# Fitting a minibinder to an Edwardsiella Hcp1 protein

The surface we are covering has a strand, a neighboring helix and the loops around them. It belongs to a type VI secretion system effector of the Hcp1 family from Edwardsiella.

Here is the target: MAFDTYIKLDKVDGESTDAKHKKWIEVLGFAWGAGNECSMESGTQGLNTGKATMSVFRITKWMDCASVKLASAAVQGQNFPSLEVEICTQAGDKFAFCIYKFTNVAISSYDCSGASGGSDRPQETIDFAYKEVTWEYIPQDQSGKAGSKIGPEGWSLITNQKK

And here is our 83-residue starting binder: GRRVEFRFPNAERLSKEEIDRYVAEFEDSADEIEVIEEGGRSEIIFRFEKSSLGDPEEAEKAIKRVMLLLASDEESRQRVLRN

Predicted structure:
Amino acid sequence: MAFDTYIKLDKVDGESTDAKHKKWIEVLGFAWGAGNECSMESGTQGLNTGKATMSVFRITKWMDCASVKLASAAVQGQNFPSLEVEICTQAGDKFAFCIYKFTNVAISSYDCSGASGGSDRPQETIDFAYKEVTWEYIPQDQSGKAGSKIGPEGWSLITNQKK
Amino acid sequence: GRRVEFRFPNAERLSKEEIDRYVAEFEDSADEIEVIEEGGRSEIIFRFEKSSLGDPEEAEKAIKRVMLLLASDEESRQRVLRN
């Protein structure tokens, strides 16, 4: 299924003209993951789970009108109250089927690649570090409309606990 | 700890004079400039880390200049210039 991904970072305008995401930043892709360190004790105690690990939220995007502010924020260590991410269907009713909300956000890495005289727009990869995340999934029903929401679920990297 | 990198790929297509000019242009603003050559290909990496400049306007100007260097098309250049 093809999808469109939009992000909203406080006071950083992007170029989206989507009716539900006006001035959001359009992204090409994202990566996020969660893990847990597990160990097994001898005998009868079974599997132990350790501290949860959450990756940075990584995006790729074309250079756009947000790029200068994003790179500048990364250099200066600017913090943002929140980062909202909506992954939307392209077919049927357009709705966000996956939503991430991050709080206490900073840009830990900004990479831009391109060359003068080339034919491609410069492409950027940005890592967002955060203190808390929530995520939810909204399946498409058989009529192509938004079904019942699953989540939100959340985690705090400050307390290492479910939110 | 912030890491900000701008990569000029395909630098093997540039003359030594062009590479030297780009390095000289940013040596006062970037924290590190690295020319990497591997297997007949090269790239120039401009790194901006926790800058000692402390002036947000000067940091932003340096970022605009390196983004214009990387802008491969007119639309990207206009997006940078309008900020």

The binder's first strand pairs with the target's strand from S108 to G114, while its second helix lies against the target's helix from S67 to Q76. Every structure here is computed, and every effect comes from comparing scores of modelled interfaces, with nothing measured. Each round makes swaps in the best binder so far, which we call the parent.

## Round 1: M to V at position 67, L to H at position 70

Both swaps sit in the binder's second helix. M67 packs against target M63, S67, V68 and Y110. L70 covers target C112 through G114 and makes a backbone hydrogen bond to A115.

Predicted affinity falls sharply, and no reliable pose emerges. Valine is shorter and histidine more polar, so either could spoil this hydrophobic packing.

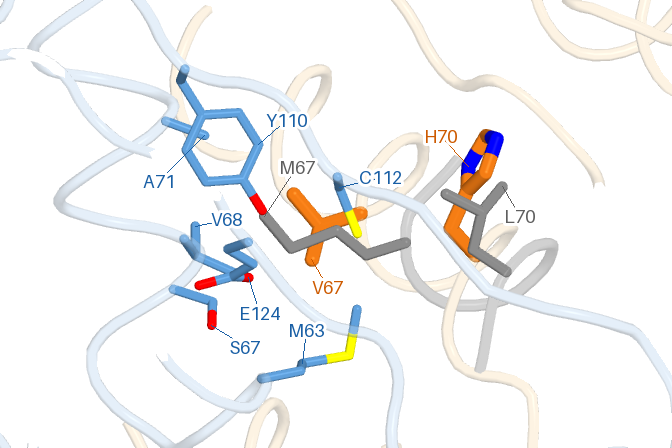
M to V at position 67 and L to H at position 70 near target M63, V68, Y110 and C112, with old side chains gray, new ones orange and target residues blue. Dashes in these pictures mark polar contacts in a single prediction; the text counts only contacts that most of the models share.

## Round 2: R to M at position 3, A to S at position 71

R3, in the first strand, forms backbone hydrogen bonds with target S108 and Y110. A71, in a loop, just grazes target A115, S116 and P122.

This version is predicted to bind more weakly. M3 loses those bonds, S71 only brushes target M63 and P122, and L70 loses its bond to target A115. Looser strand pairing may be the cost, though we cannot separate the swaps.

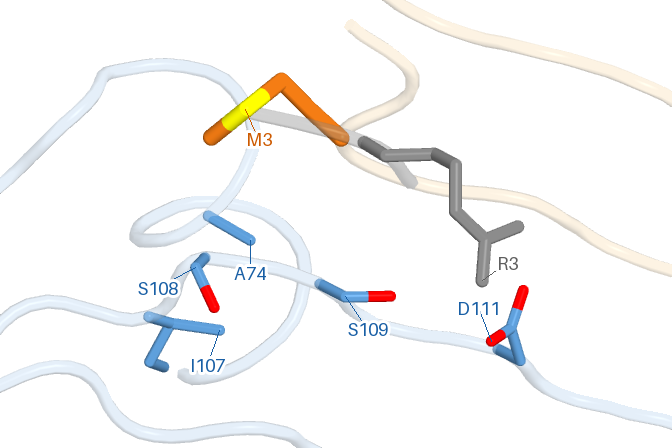
R to M at position 3, beside target S108, S109 and D111.

## Round 3: R to K at position 2, A to L at position 71

R2, in the loop before the first strand, rests on target G77. We also enlarge the lightly touching A71.

Predicted affinity decreases. K2 leaves target G77 and hardly reaches S108. L71 packs against target M63 and P122, but L70 comes off target C112 and S113, and F8 off A115. The added bulk may displace its neighbors.

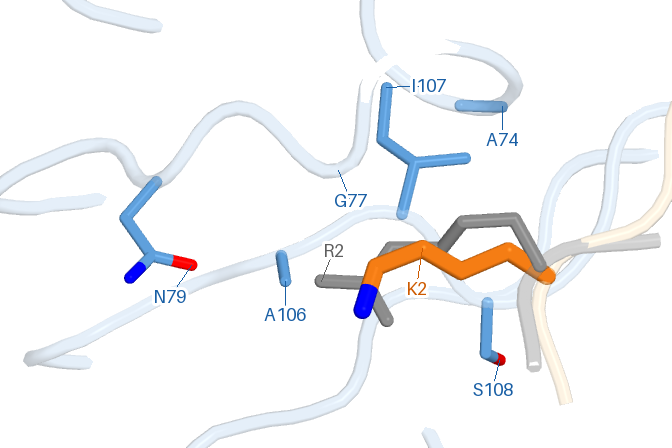
R to K at position 2, near target A74, G77 and S108.

## Round 4: L to M at position 70

Now we change only L70, the helix residue lying across target C112, S113 and G114.

The swap is predicted to destabilize the complex. Methionine keeps target C112 and S113 but gives up G114 and the backbone bond to A115. Being hydrophobic is apparently not enough, and leucine's branched shape may fit better.

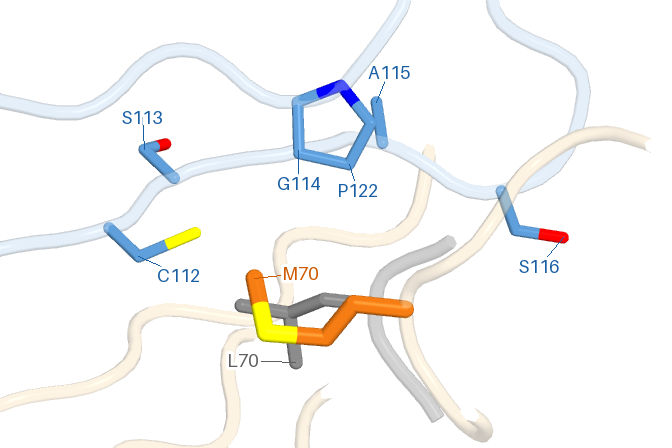
L to M at position 70, against target C112 through S116.

## Round 5: A to R at position 71

A71, at the fringe of target A115, S116 and P122, takes a long, charged side chain.

The result is far inferior by the score, with no dependable pose to inspect. Serine and leucine here also appeared in poorer designs, so I suspect this spot suits something small and nonpolar.

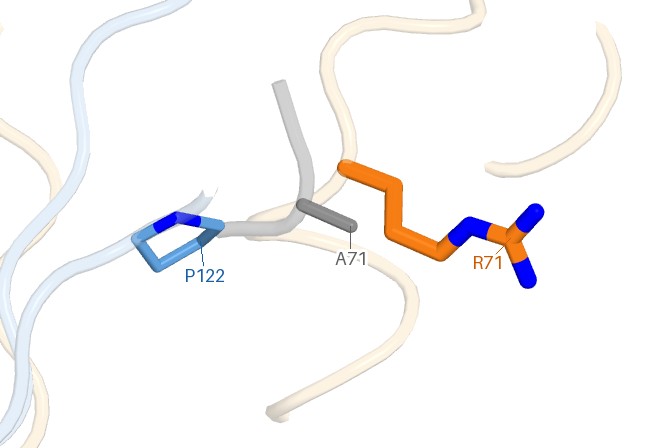
A to R at position 71, near target P122.

## Round 6: F to Q at position 48, I to T at position 63

F48, in the third strand, makes glancing contact with target V75. I63, in the second helix, packs against target A71 and S72.

The pair is predicted to bind much more weakly, and the binder's placement becomes uncertain. Both swaps put polar groups near a largely nonpolar helix face, which could hurt the interface or the binder's own fold.

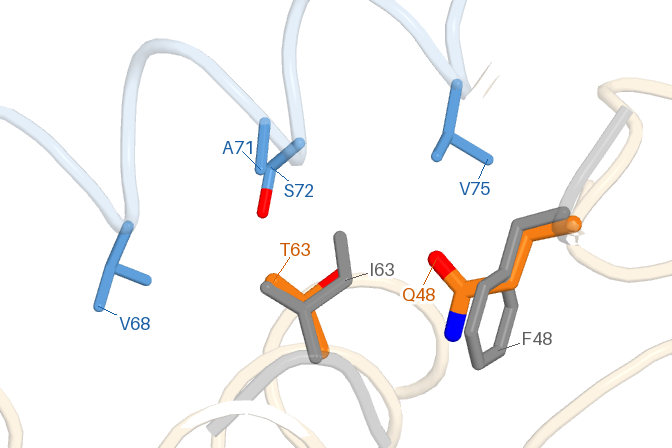
I to T at position 63 and F to Q at position 48, by target V68, A71, S72 and V75.

## Round 7: L to F at position 70

We return to L70 and its seat on target C112 through G114, this time with an aromatic ring.

Predicted affinity is lower. F70 only skims target M63, G114 and P122, and I63 loses target A71. As with methionine, shape seems to be the issue: the rigid ring does not settle where leucine does.

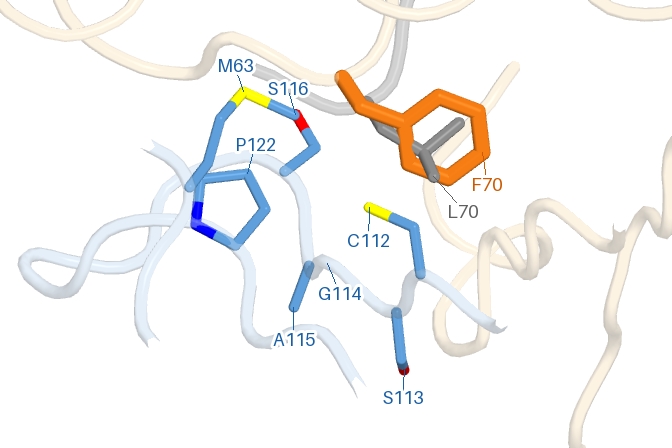
L to F at position 70, among target M63, C112, G114 and P122.

## Round 8: R to K at position 3, R to D at position 7

Both arginines belong to the pairing strand. R3 bonds to the backbone of target S108 and Y110. R7 bonds to that of target C112 and G114, packs against S113 and forms a salt bridge with D111.

Predicted affinity is essentially unchanged, so we keep the parent. K3 retains the bond to target Y110. D7 loses the salt bridge but keeps the other contacts, suggesting that backbone pairing matters more here than charge.

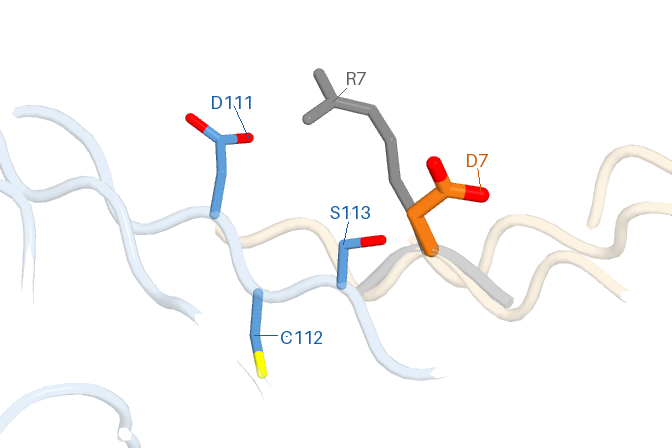
R to D at position 7, beside target D111, C112 and S113.

## Round 9: E to L at position 49, K to E at position 61

E49, in a loop, scarcely touches target V75. K61, in the second helix, has no lasting contact with the target.

Together the swaps are predicted to stabilize the complex, and both go into the new parent. Neither new residue holds onto the target. Elsewhere, R2 gains a hydrogen bond to the backbone of target A74, and binder S72 shifts its bond from target D120 to G118. The effect may be indirect, since the contacts do not explain it.

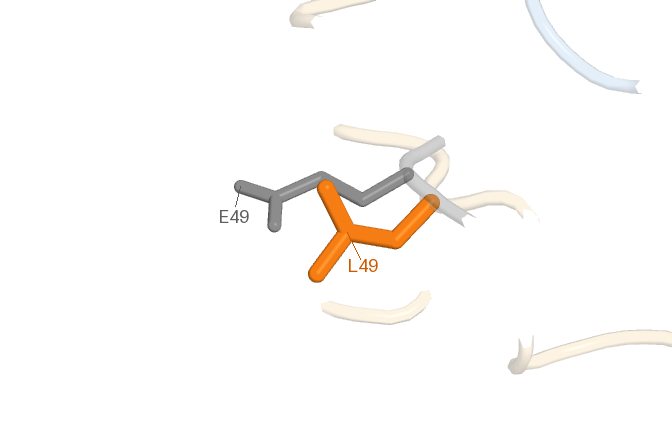
E to L at position 49, with no target residue close enough to be drawn.

## Round 10: E to W at position 5, E to D at position 60

E5 pairs with the backbone of target Y110 and C112, and sits near the like charge of D111. E60, in the second helix, leans on target V68.

Predicted affinity drops steeply, leaving no trustworthy pose. Removing a possible repulsion does not pay off in this pair. Tryptophan may crowd the strand, or the shorter aspartate may serve the helix poorly.

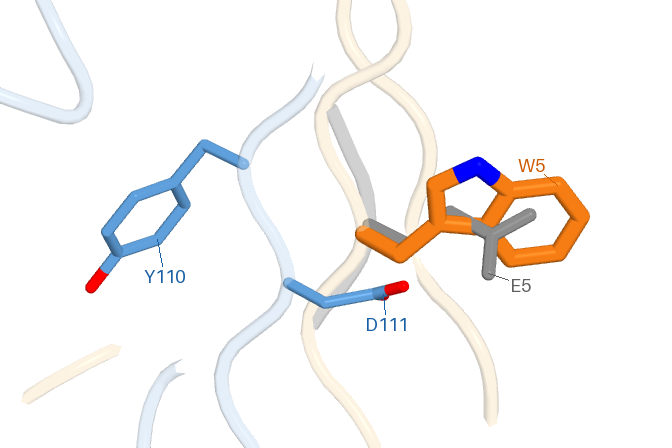
E to W at position 5, next to target Y110 and D111.

## Round 11: R to Y at position 2, R to D at position 3

In this parent, R2 hydrogen-bonds to target A74 and packs against A74 and G77. R3 has its backbone bonds to target S108 and Y110, plus a hydrogen bond to S109 and a salt bridge with D111.

The design is predicted to bind far more weakly. Y2 makes no stable contact, and D3 keeps only the bond to target Y110. This end of the strand probably loses its anchoring, and the aspartate may be repelled by target D111.

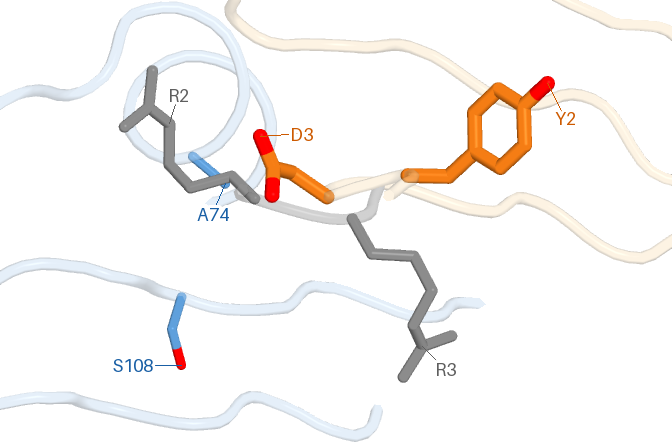
R to Y at position 2 and R to D at position 3 near target A74 and S108, with the old binder overlaid on the new pose.

## Round 12: P to L at position 9

P9 sits toward the far end of the pairing strand, against target G114.

With leucine, the binder is predicted to bind more tightly, and this becomes the parent. L9 forms backbone hydrogen bonds with target G114 and S116 and packs against G114 and A115. Proline has no amide hydrogen to donate, so replacing it likely lets the pairing run further.

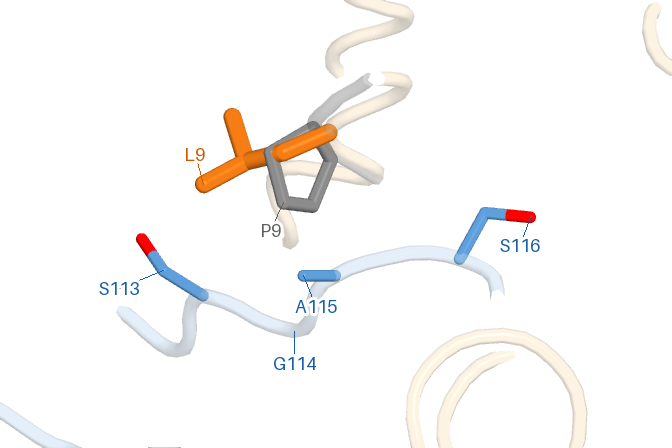
P to L at position 9, alongside target S113 through S116.

## Round 13: N to Q at position 83

N83, the binder's C-terminal residue, rests against target V68. Glutamine lengthens it by one carbon.

By the score, the two are about level, and the parent stays. Q83 keeps target V68 and adds packing and a hydrogen bond to the backbone of C65. Contacts made by a chain end may be too mobile to count for much.

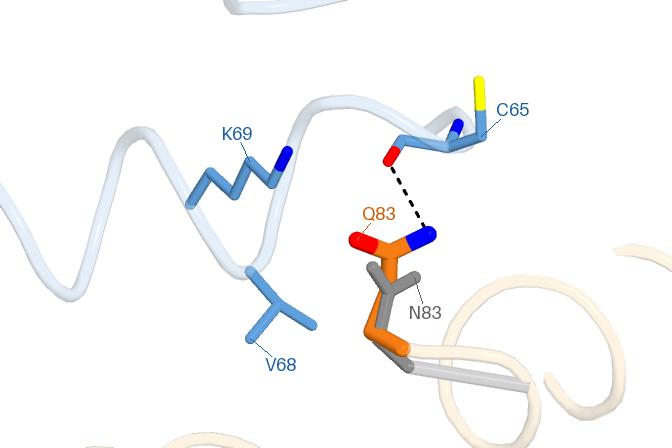
N to Q at position 83, near target C65, V68 and K69.

## Round 14: F to Y at position 6, A to L at position 71

F6 reaches from the first strand onto target Y110 and C112. A71 now lightly touches target M63 and P122.

This combination is predicted to destabilize the complex severely. Y6 keeps the same partners and L71 packs against target M63 and P122, but M67 loses target Y110. L70 comes off target C112 and S113, just as in round 3. That repetition suggests crowding by L71, although tyrosine's hydroxyl may also be unwelcome.

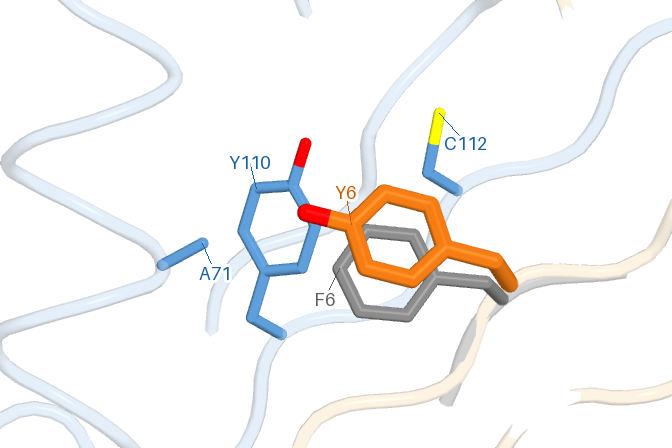
F to Y at position 6, by target A71, Y110 and C112.

## Round 15: A to L at position 62, K to R at position 64

Both positions are in the second helix. A62 has no consistent target contact, while K64 lies against target V68.

Here predicted affinity decreases. L62 still has no partner, R64 hardly meets target V68, and N83 loses that valine too. Poorer cover of the valine is a plausible cause, but L62 could also be disturbing the fold.

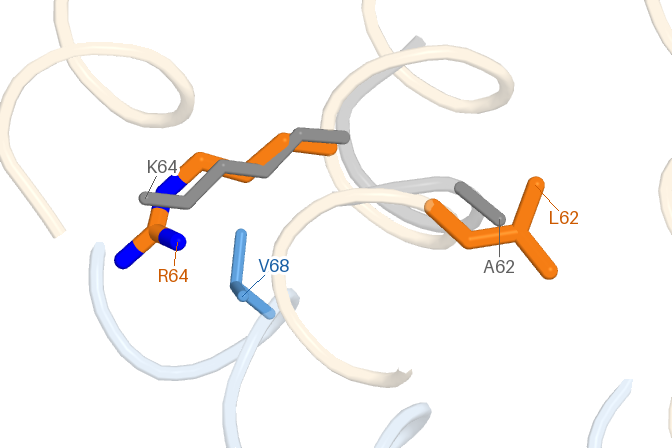
K to R at position 64 and A to L at position 62, with target V68.

## Round 16: R to H at position 3

In this parent, R3 meets the target through backbone bonds to S108 and Y110.

Predicted affinity holds about steady, so the swap is not adopted. H3 preserves both bonds, packs against target S109 and hydrogen-bonds to D111. As with lysine, a polar residue that maintains pairing seems sufficient.

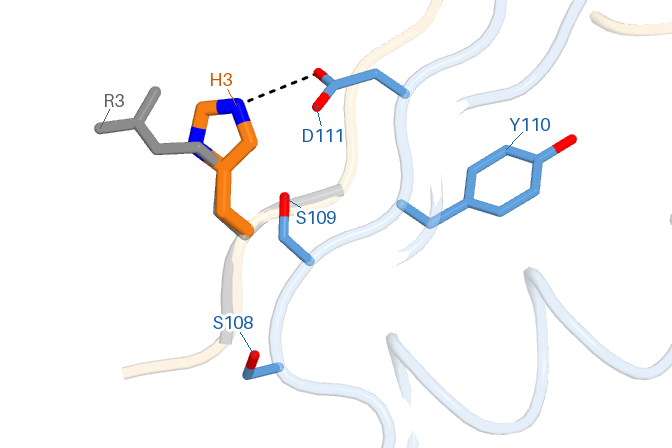
R to H at position 3, beside target S108 through D111.

## What this target wants

The best design is the parent from round 12. It carries E to L at position 49, K to E at position 61 and P to L at position 9. Its modelled interface is confident, and its predicted affinity is far higher than at the start.

Here is its sequence: GRRVEFRFLNAERLSKEEIDRYVAEFEDSADEIEVIEEGGRSEIIFRFLKSSLGDPEEAEEAIKRVMLLLASDEESRQRVLRN

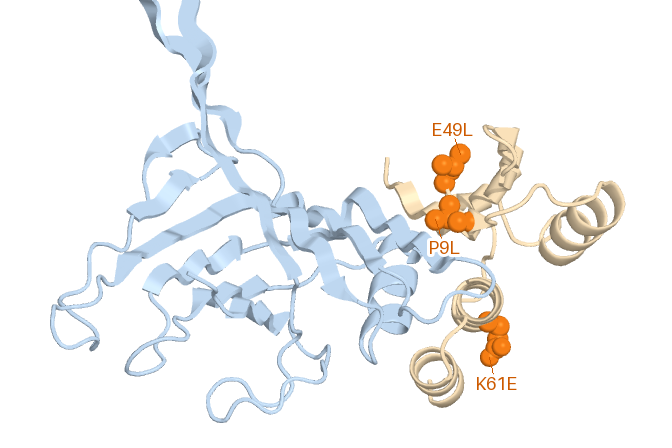
The whole final complex, with the target pale blue, the binder pale orange and side chains that differ from the start as orange spheres.

The predictions favor continuous backbone pairing from binder positions 3 to 9 along target S108 to S116, with leucine in place of proline at position 9. Position 3 accepts arginine, lysine or histidine, and the salt bridge from position 7 appears dispensable.

Beside the strand, they favor closely fitted hydrophobic side chains: V4 and F6 on target Y110, I63 and M67 on the target's helix, and L70 on target C112 through G114. Designs that keep R2 near target G77, and E60 and K64 on target V68, also fare better, as does the pair L49 and E61. Most of that evidence comes from paired swaps, and V4 is untested.

The clearest things to avoid, by these predictions, are methionine or phenylalanine at position 70 and a bulky residue in place of alanine at position 71, where extra contact seems to cost the packing next door.